Engineer: One lysine on a helix of the target, a NIPSNAP family protein from Oricola, is ringed by side chains and backbone from our nanobody's CDR3 loop.

The target sequence is: MLYEMRVYEHVEGCADKVRQRFIEEVVPRLPGHGIELLGVFTDADSGMLTYLTRYEDEEARDKAWASFGGDEGWKAAKAASEANGPLIAKQHKTVLKPLVPGLPNS

The starting nanobody is: QVQLVESGGGLVQAGGSLRLSCAASRSSISDYHMGWYRQAPGKQRELVADIFVDGTERYADSVKGRFTIARDNAKNTAYLQMNSLKPEDTAVYYCNADHVSYGLMSLWGQGTQVTVSS

Modelled complex:
């Protein structure tokens, strides 16, 4: 199993838009592309969206995200939300190794 | 990190043709799905065509048979050949790059105006 944490540095003033779009447009689409979401958070100080995912391996992760990036519904939602510029300035990915077996679903 | 610059827009008579280019810099487009969107005044930005890293192409129904998307990874450029242009194609056209790993981020060019006169 491969675990990954992703953190989004939002464009100034866009933290709420990034969060709302993630909840409404991203979360419902993740399972259909083979992306298992373990948890979603915002940084309490910065408001940066942070979430954890799990995959069978690196190849499964890469295929899942390539598939998600091509989703017509997601692409339409992303283009509409970014008509006045991008919402996310930078993304950070960190591959994680679990120290405690059986991470909870929620 | 990829920077996108569109070119090739302009004024053209209905029935005419234009070829849009999207030059990328600072990184190779080989790991990106490339796309063209358009936005007319008062309308939402809509997908016109995209081309995946594996070469798979998609087109909006309104442009099928008239527009052709292409990528040239060696020249780090994506293209949109627009034939049989109609006044309804008038819009600002934006190049888009979506990295296969960073699906929540989009990279956009500045846009190039296409105006089709009747």
């Amino acid at each position: 199993m491969l675990y990954e944490m992703r953190v989004y540095e939002h464009v100034e003033g866009c933290a709420d838009k990034v969060r709302q779009r993630f909840i409404e447009e991203v979360v419902p689409r993740l399972p259909g592309h083979g992306i298992e979401l373990l948890g979603v958070f915002t940084d309490a100080d910065s408001g940066m969206l942070t979430y954890l995912t799990r995959y069978e391996d690196e190849e499964a992760r890469d295929k899942a995200w390539a598939s998600f990036g091509g989703d017509e519904g997601w692409k339409a939602a992303k283009a509409a939300s970014e008509a006045n510029g991008p919402l996310i300035a930078k993304q950070h990915k960190t591959v994680l190794k679990p120290l405690v077996p059986g991470l909870p679903n929620s | 990190q990829v920077q996108l610059v569109e070119s090739g827009g302009g004024l053209v008579q209905a029935g005419g043709s234009l070829r849009l280019s999207c030059a990328a810099s600072r990184s190779s487009i080989s790991d990106y799905h490339m796309g063209w969107y358009r936005q007319a005044p008062g309308k939402q930005r809509e997908l016109v065509a995209d081309i995946f890293v594996d070469g798979t192409e998609r087109y909006a129904d309104s442009v099928k048979g008239r527009f052709t998307i292409a990528r040239d990874n060696a020249k780090n450029t994506a293209y949109l050949q627009m034939n049989s242009l109609k006044p309804e194609d008038t819009a600002v056209y934006y190049c888009n790059a979506d990295h296969v790993s960073y699906g929540l981020m989009s990279l956009w060019g500045q846009g190039t105006q296409v105006t089709v006169s009747s």

How do they fit together?

Analyst: The structures and binding effects here are all computed, and only experiments could confirm them. Numbering sequentially along each chain, rather than by an antibody scheme, that lysine is target K78. Nearby, binder L104 sits in a largely aromatic pocket. CDR2 meets target G70, E72 and K75, while the framework lies against target A79, E82 and A83.

Engineer: What does S106H do in the binder's CDR3?

Analyst: The variant is predicted to bind more weakly than the start. Serine rests against target K78 and hydrogen bonds to it. With histidine, the complex cannot be placed reliably, so its new contacts are unknown.

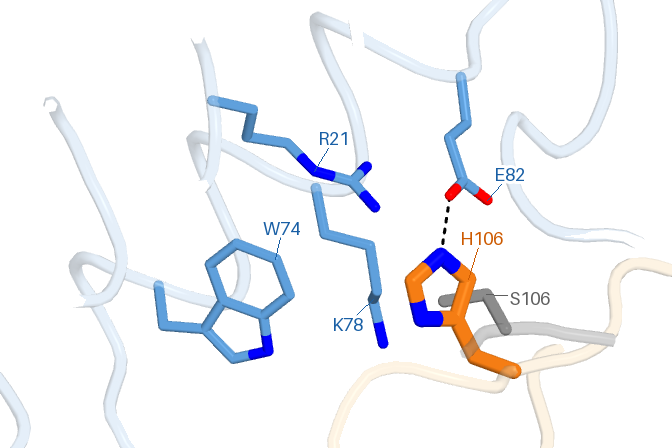
S106H is shown with the old side chain in gray, the new in orange, and target R21, W74, K78 and E82 in blue. These views use one predicted model apiece and draw its polar contacts as dashes; a bond that most other predictions lack is treated as absent in the text.

Engineer: And S101D, in the same loop?

Analyst: It is predicted to be harmless, with no gain. The hydrogen bond to target R6 comes from the backbone and survives. Aspartate brings a negative charge near target D62, apparently at little cost.

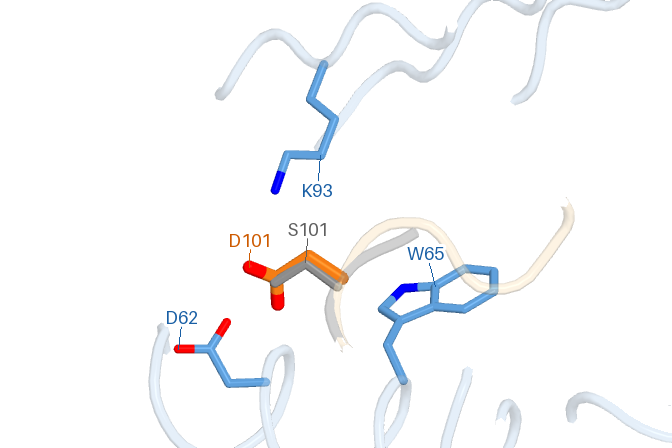
S101D is shown with target D62, W65 and K93.

Engineer: How does S106I fare?

Analyst: This variant is predicted to bind much more weakly. Isoleucine lacks the hydroxyl that bonds to target K78 and adds branched bulk. Either could matter, but no dependable arrangement emerges to tell which.

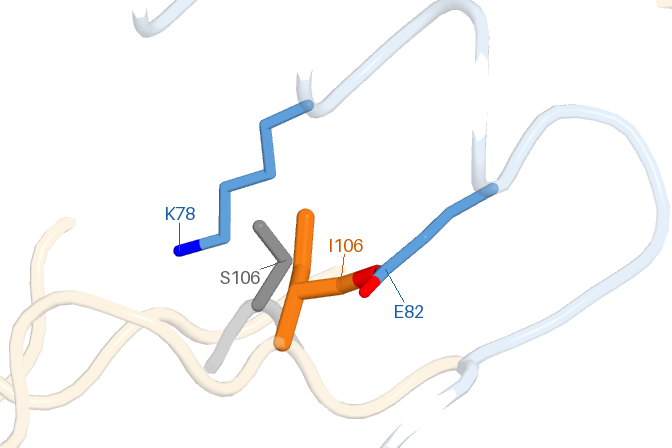
S106I appears beside target K78 and E82.

Engineer: What about S106R?

Analyst: Arginine is predicted to be very harmful. It replaces a small partner of target K78 with a long, positive one. Crowding or repulsion is plausible, though the variant's binding geometry is uncertain.

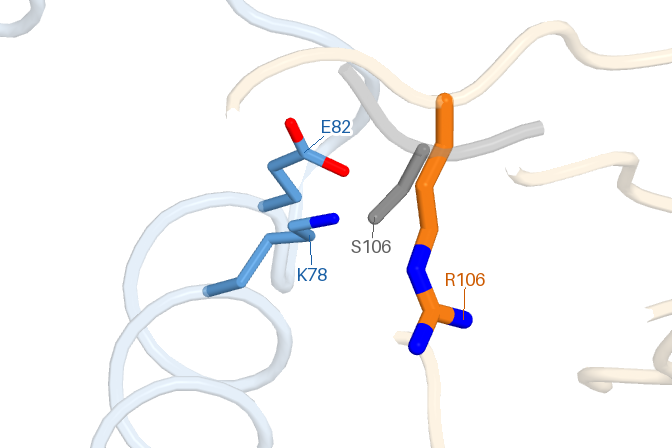
S106R is drawn with target K78 and E82.

Engineer: What happens with G103W, also in CDR3?

Analyst: Predicted binding is about unchanged, so the start remains the running best. Glycine's backbone bonds to target W74 and K78. Tryptophan keeps the K78 bond, lies against target W65, A66 and G69, and bonds to the W65 backbone. The W74 bond goes, and binder H33 and V100 lose their hold on target A66, so gains and losses may cancel.

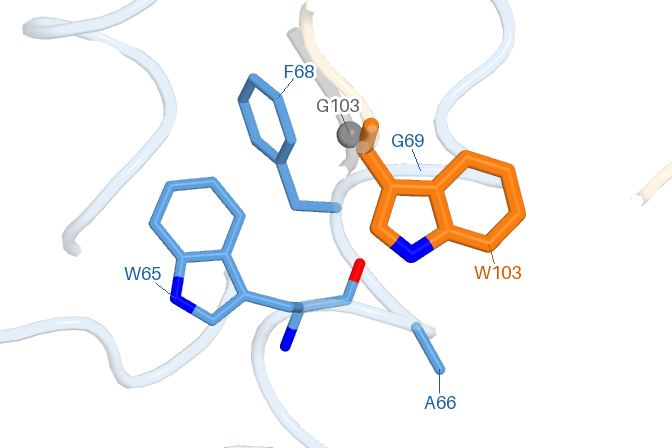
G103W is shown with target W65, A66, F68 and G69.

Engineer: And S106D?

Analyst: It is predicted to bind far more weakly. Aspartate might seem a natural replacement for serine beside target K78, yet the model finds no trustworthy placement. Since both charges fare badly, size may be the common problem.

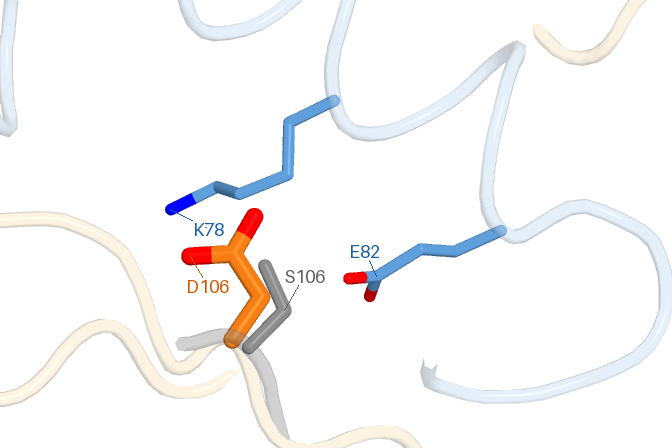
S106D, laid onto the earlier design's pose, appears with target K78 and E82.

Engineer: What does G103P do?

Analyst: This variant is predicted to bind much more tightly and becomes the running best. Proline keeps the backbone bonds to target W74 and K78, and its ring settles against target W65, F68 and G69. Binder H33 loses its bond to target A66, and binder V100 its packing there. Proline restricts backbone motion, so it may hold the loop in a binding shape while also filling space.

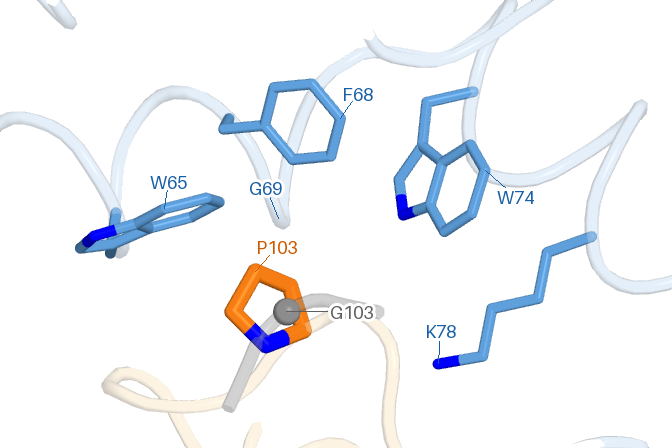
G103P is shown among target W65, F68, G69, W74 and K78.

Engineer: With that proline carried forward, what about D50T in CDR2?

Analyst: The mutation is predicted to be very harmful. Aspartate forms a salt bridge with target K75, whereas neutral threonine merely touches it. Binder R58 also loses its bond to the backbone of target G70. The negative charge probably helps R58 sit close to the similarly positive lysine.

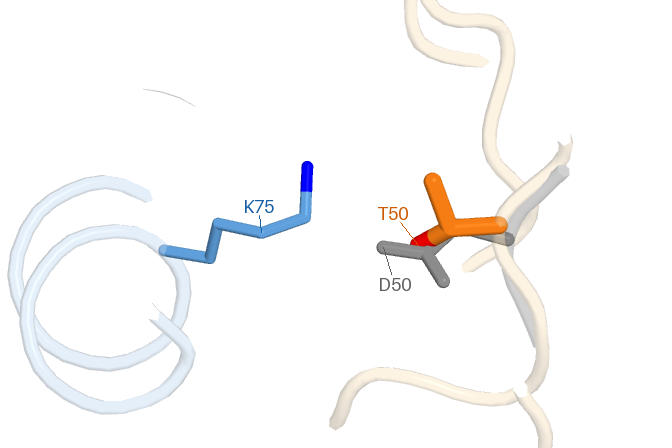
D50T is drawn beside target K75.

Engineer: Back in CDR3, how does Y102S compare?

Analyst: It is predicted to bind more tightly, and joins G103P in the running best. Tyrosine leans on target Q91 and K93, while serine hydrogen bonds to both. Binder S101 also gains a bond to K93, though binder P103 loses its bond to target W74. A small hydroxyl side chain seems to suit this polar strand better than a large ring.

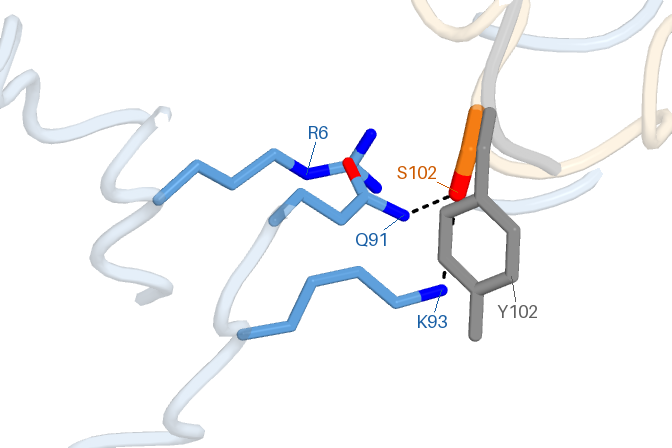
Y102S appears with target R6, Q91 and K93.

Engineer: And V100I, nearby in the loop?

Analyst: The mutation is predicted to be neutral and is not kept. Both residues make the same backbone-to-backbone hydrogen bond with target A66, and the extra carbon finds no new contact.

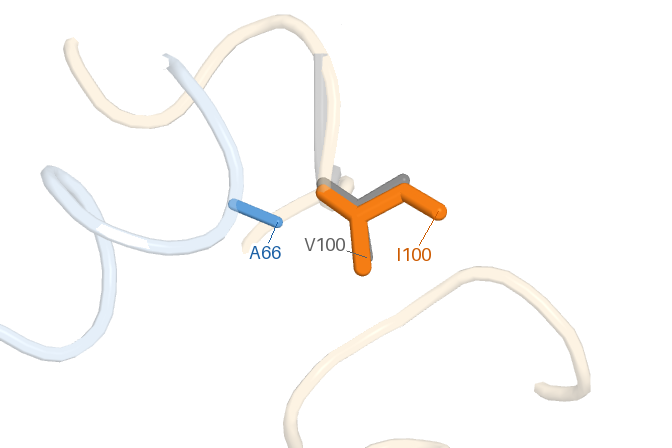
V100I is shown beside target A66.

Engineer: What about M105Q in CDR3?

Analyst: It is predicted to bind about as tightly, so methionine stays. Methionine lies along target I88, K90 and Q91. Glutamine gives up K90 but adds hydrogen bonds to Q91 and the backbone of target A89. Its neighbours trade contacts too: binder L104 gains a backbone bond to target R21, binder P103 leaves target F68, and binder S106 swaps a bond it now makes with target E82 for contact with K78. These exchanges seem to balance.

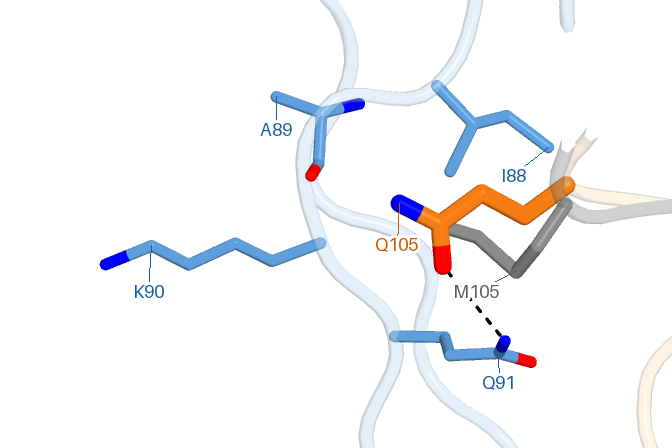
M105Q is drawn with target I88, A89, K90 and Q91.

Engineer: How does D50F fare in CDR2?

Analyst: This variant is predicted to bind more weakly. Phenylalanine touches target G70 and K75, but the salt bridge is gone, and binder R58 loses its contacts with target G70 and E72. The ring's packing may partly make up for the missing charge.

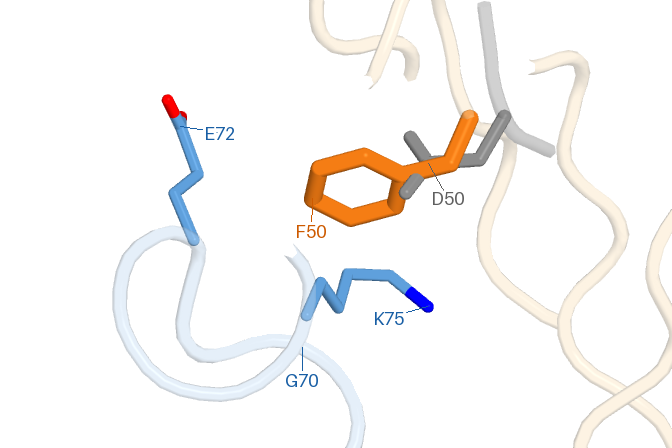
D50F appears with target G70, E72 and K75.

Engineer: What does L104P do in the pocket?

Analyst: Proline here is predicted to be very harmful. Leucine reaches target Y8, F22, V26, W65, F68 and W74, while proline reaches only Y8. The short ring probably leaves much of the hydrophobic pocket empty.

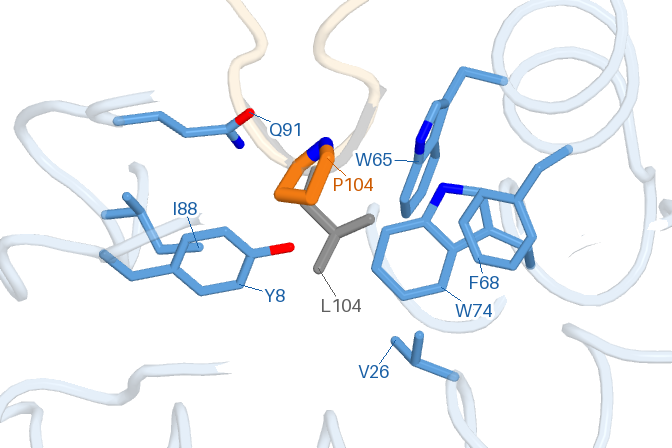
L104P is shown with target Y8, V26, W65, F68, W74, I88 and Q91.

Engineer: And H33N, in CDR1?

Analyst: It is predicted to be helpful, and is added to the running best. Histidine by now only grazes target A66 and G69, and asparagine has no lasting contact with the target. Binder P103 regains its backbone bond to target W74, so the effect may be indirect. The contacts at position 33 itself don't explain it.

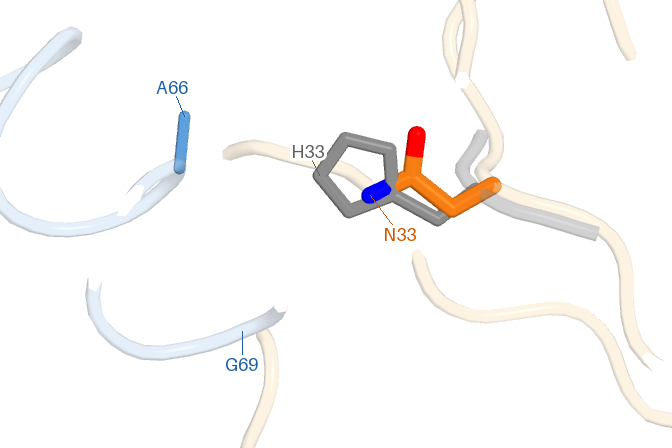
H33N is drawn with target A66 and G69.

Engineer: On that design, what about S106Y?

Analyst: The variant is predicted to bind much more weakly. Serine hydrogen bonds to target E82. Tyrosine instead presses against target K78 and E82, and binder P103 loses its bond to target W74. As with the other replacements here, a larger side chain may disturb how the loop sits.

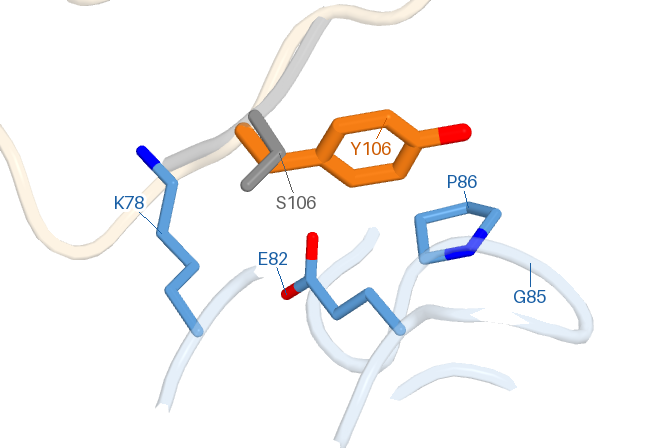
S106Y appears with target K78, E82, G85 and P86.

Engineer: What happens with S101N?

Analyst: Predicted binding hardly changes, and serine stays. Asparagine drops the hydrogen bond to target K93 but keeps the backbone bond to target R6, suggesting that the former is dispensable.

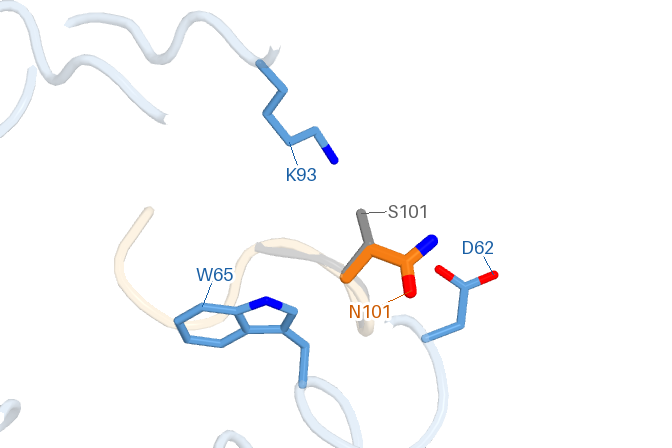
S101N is shown with target D62, W65 and K93.

Engineer: And S101T?

Analyst: Threonine is predicted to be harmless, but is not carried forward. It preserves serine's bonds to target R6 and K93 and adds contact with target D62, to no evident benefit.

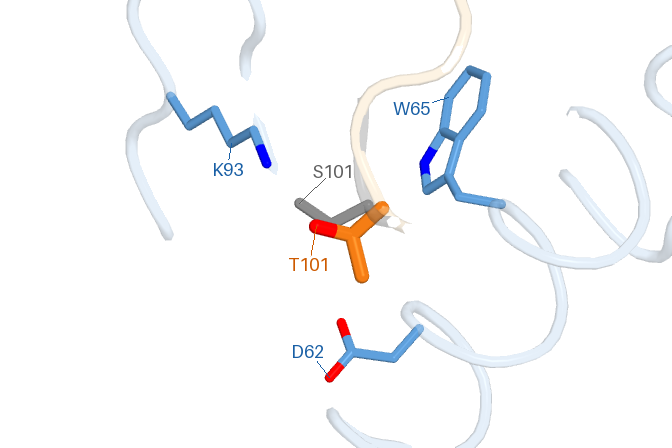
S101T is drawn beside target D62, W65 and K93.

Engineer: How does L104F fare?

Analyst: It is predicted to bind far more weakly. Phenylalanine touches the same pocket residues as leucine, while binder P103 loses its bond to target W74. Those contacts hardly account for so large an effect. Perhaps the broad, rigid ring fits poorly and shifts the loop.

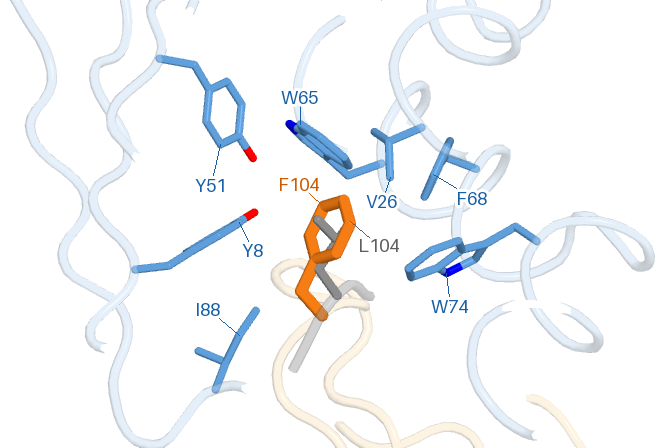
L104F appears among target Y8, V26, Y51, W65, F68, W74 and I88.

Engineer: What about S101L?

Analyst: This variant is predicted to bind about as tightly as the running best, which stands. Leucine trades the bond to target K93 for contact with target D62. The backbone bond to target R6 persists, as in every variant at this position, which likely explains the tolerance.

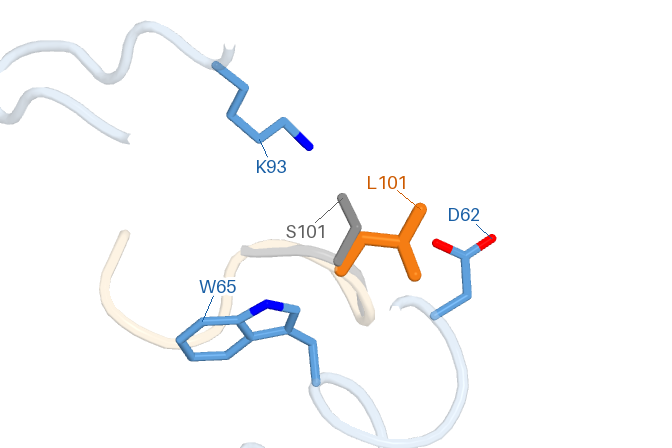
S101L is shown with target D62, W65 and K93.

Engineer: Which design is best overall?

Analyst: The one carrying G103P, Y102S and H33N, which is predicted to bind much more tightly than the start, with a confidently modelled interface.

Its sequence is: QVQLVESGGGLVQAGGSLRLSCAASRSSISDYNMGWYRQAPGKQRELVADIFVDGTERYADSVKGRFTIARDNAKNTAYLQMNSLKPEDTAVYYCNADHVSSPLMSLWGQGTQVTVSS

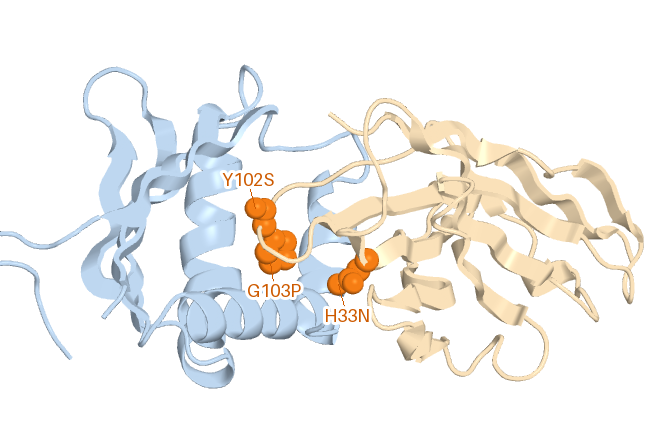
The whole final complex shows the target in pale blue and the binder in pale orange, with binder N33, S102 and P103 side chains as orange spheres.

Engineer: So what does this target want from a binder?

Analyst: The predictions favor a closely fitted CDR3. Binder position 104 suits leucine, filling the target's aromatic pocket, and 103 suits proline, against target W65, F68 and G69. Serine is favored at 102, bonding to target Q91 and K93, and at 106, beside target K78 and E82. Outside that loop, the predictions favor aspartate at 50 to pair with target K75, and asparagine over histidine at 33.

Binder D98 also pairs with target K78, and framework Y37, R45 and W108 cover the helix around target A79, though no mutation tests their importance. Binder positions 100, 101 and 105 accept the replacements tried, probably because their backbones supply hydrogen bonds. The changes to avoid, on these predictions, are enlarging 106, removing the charge at 50, and replacing leucine 104 with either a short ring or a bulky aromatic one.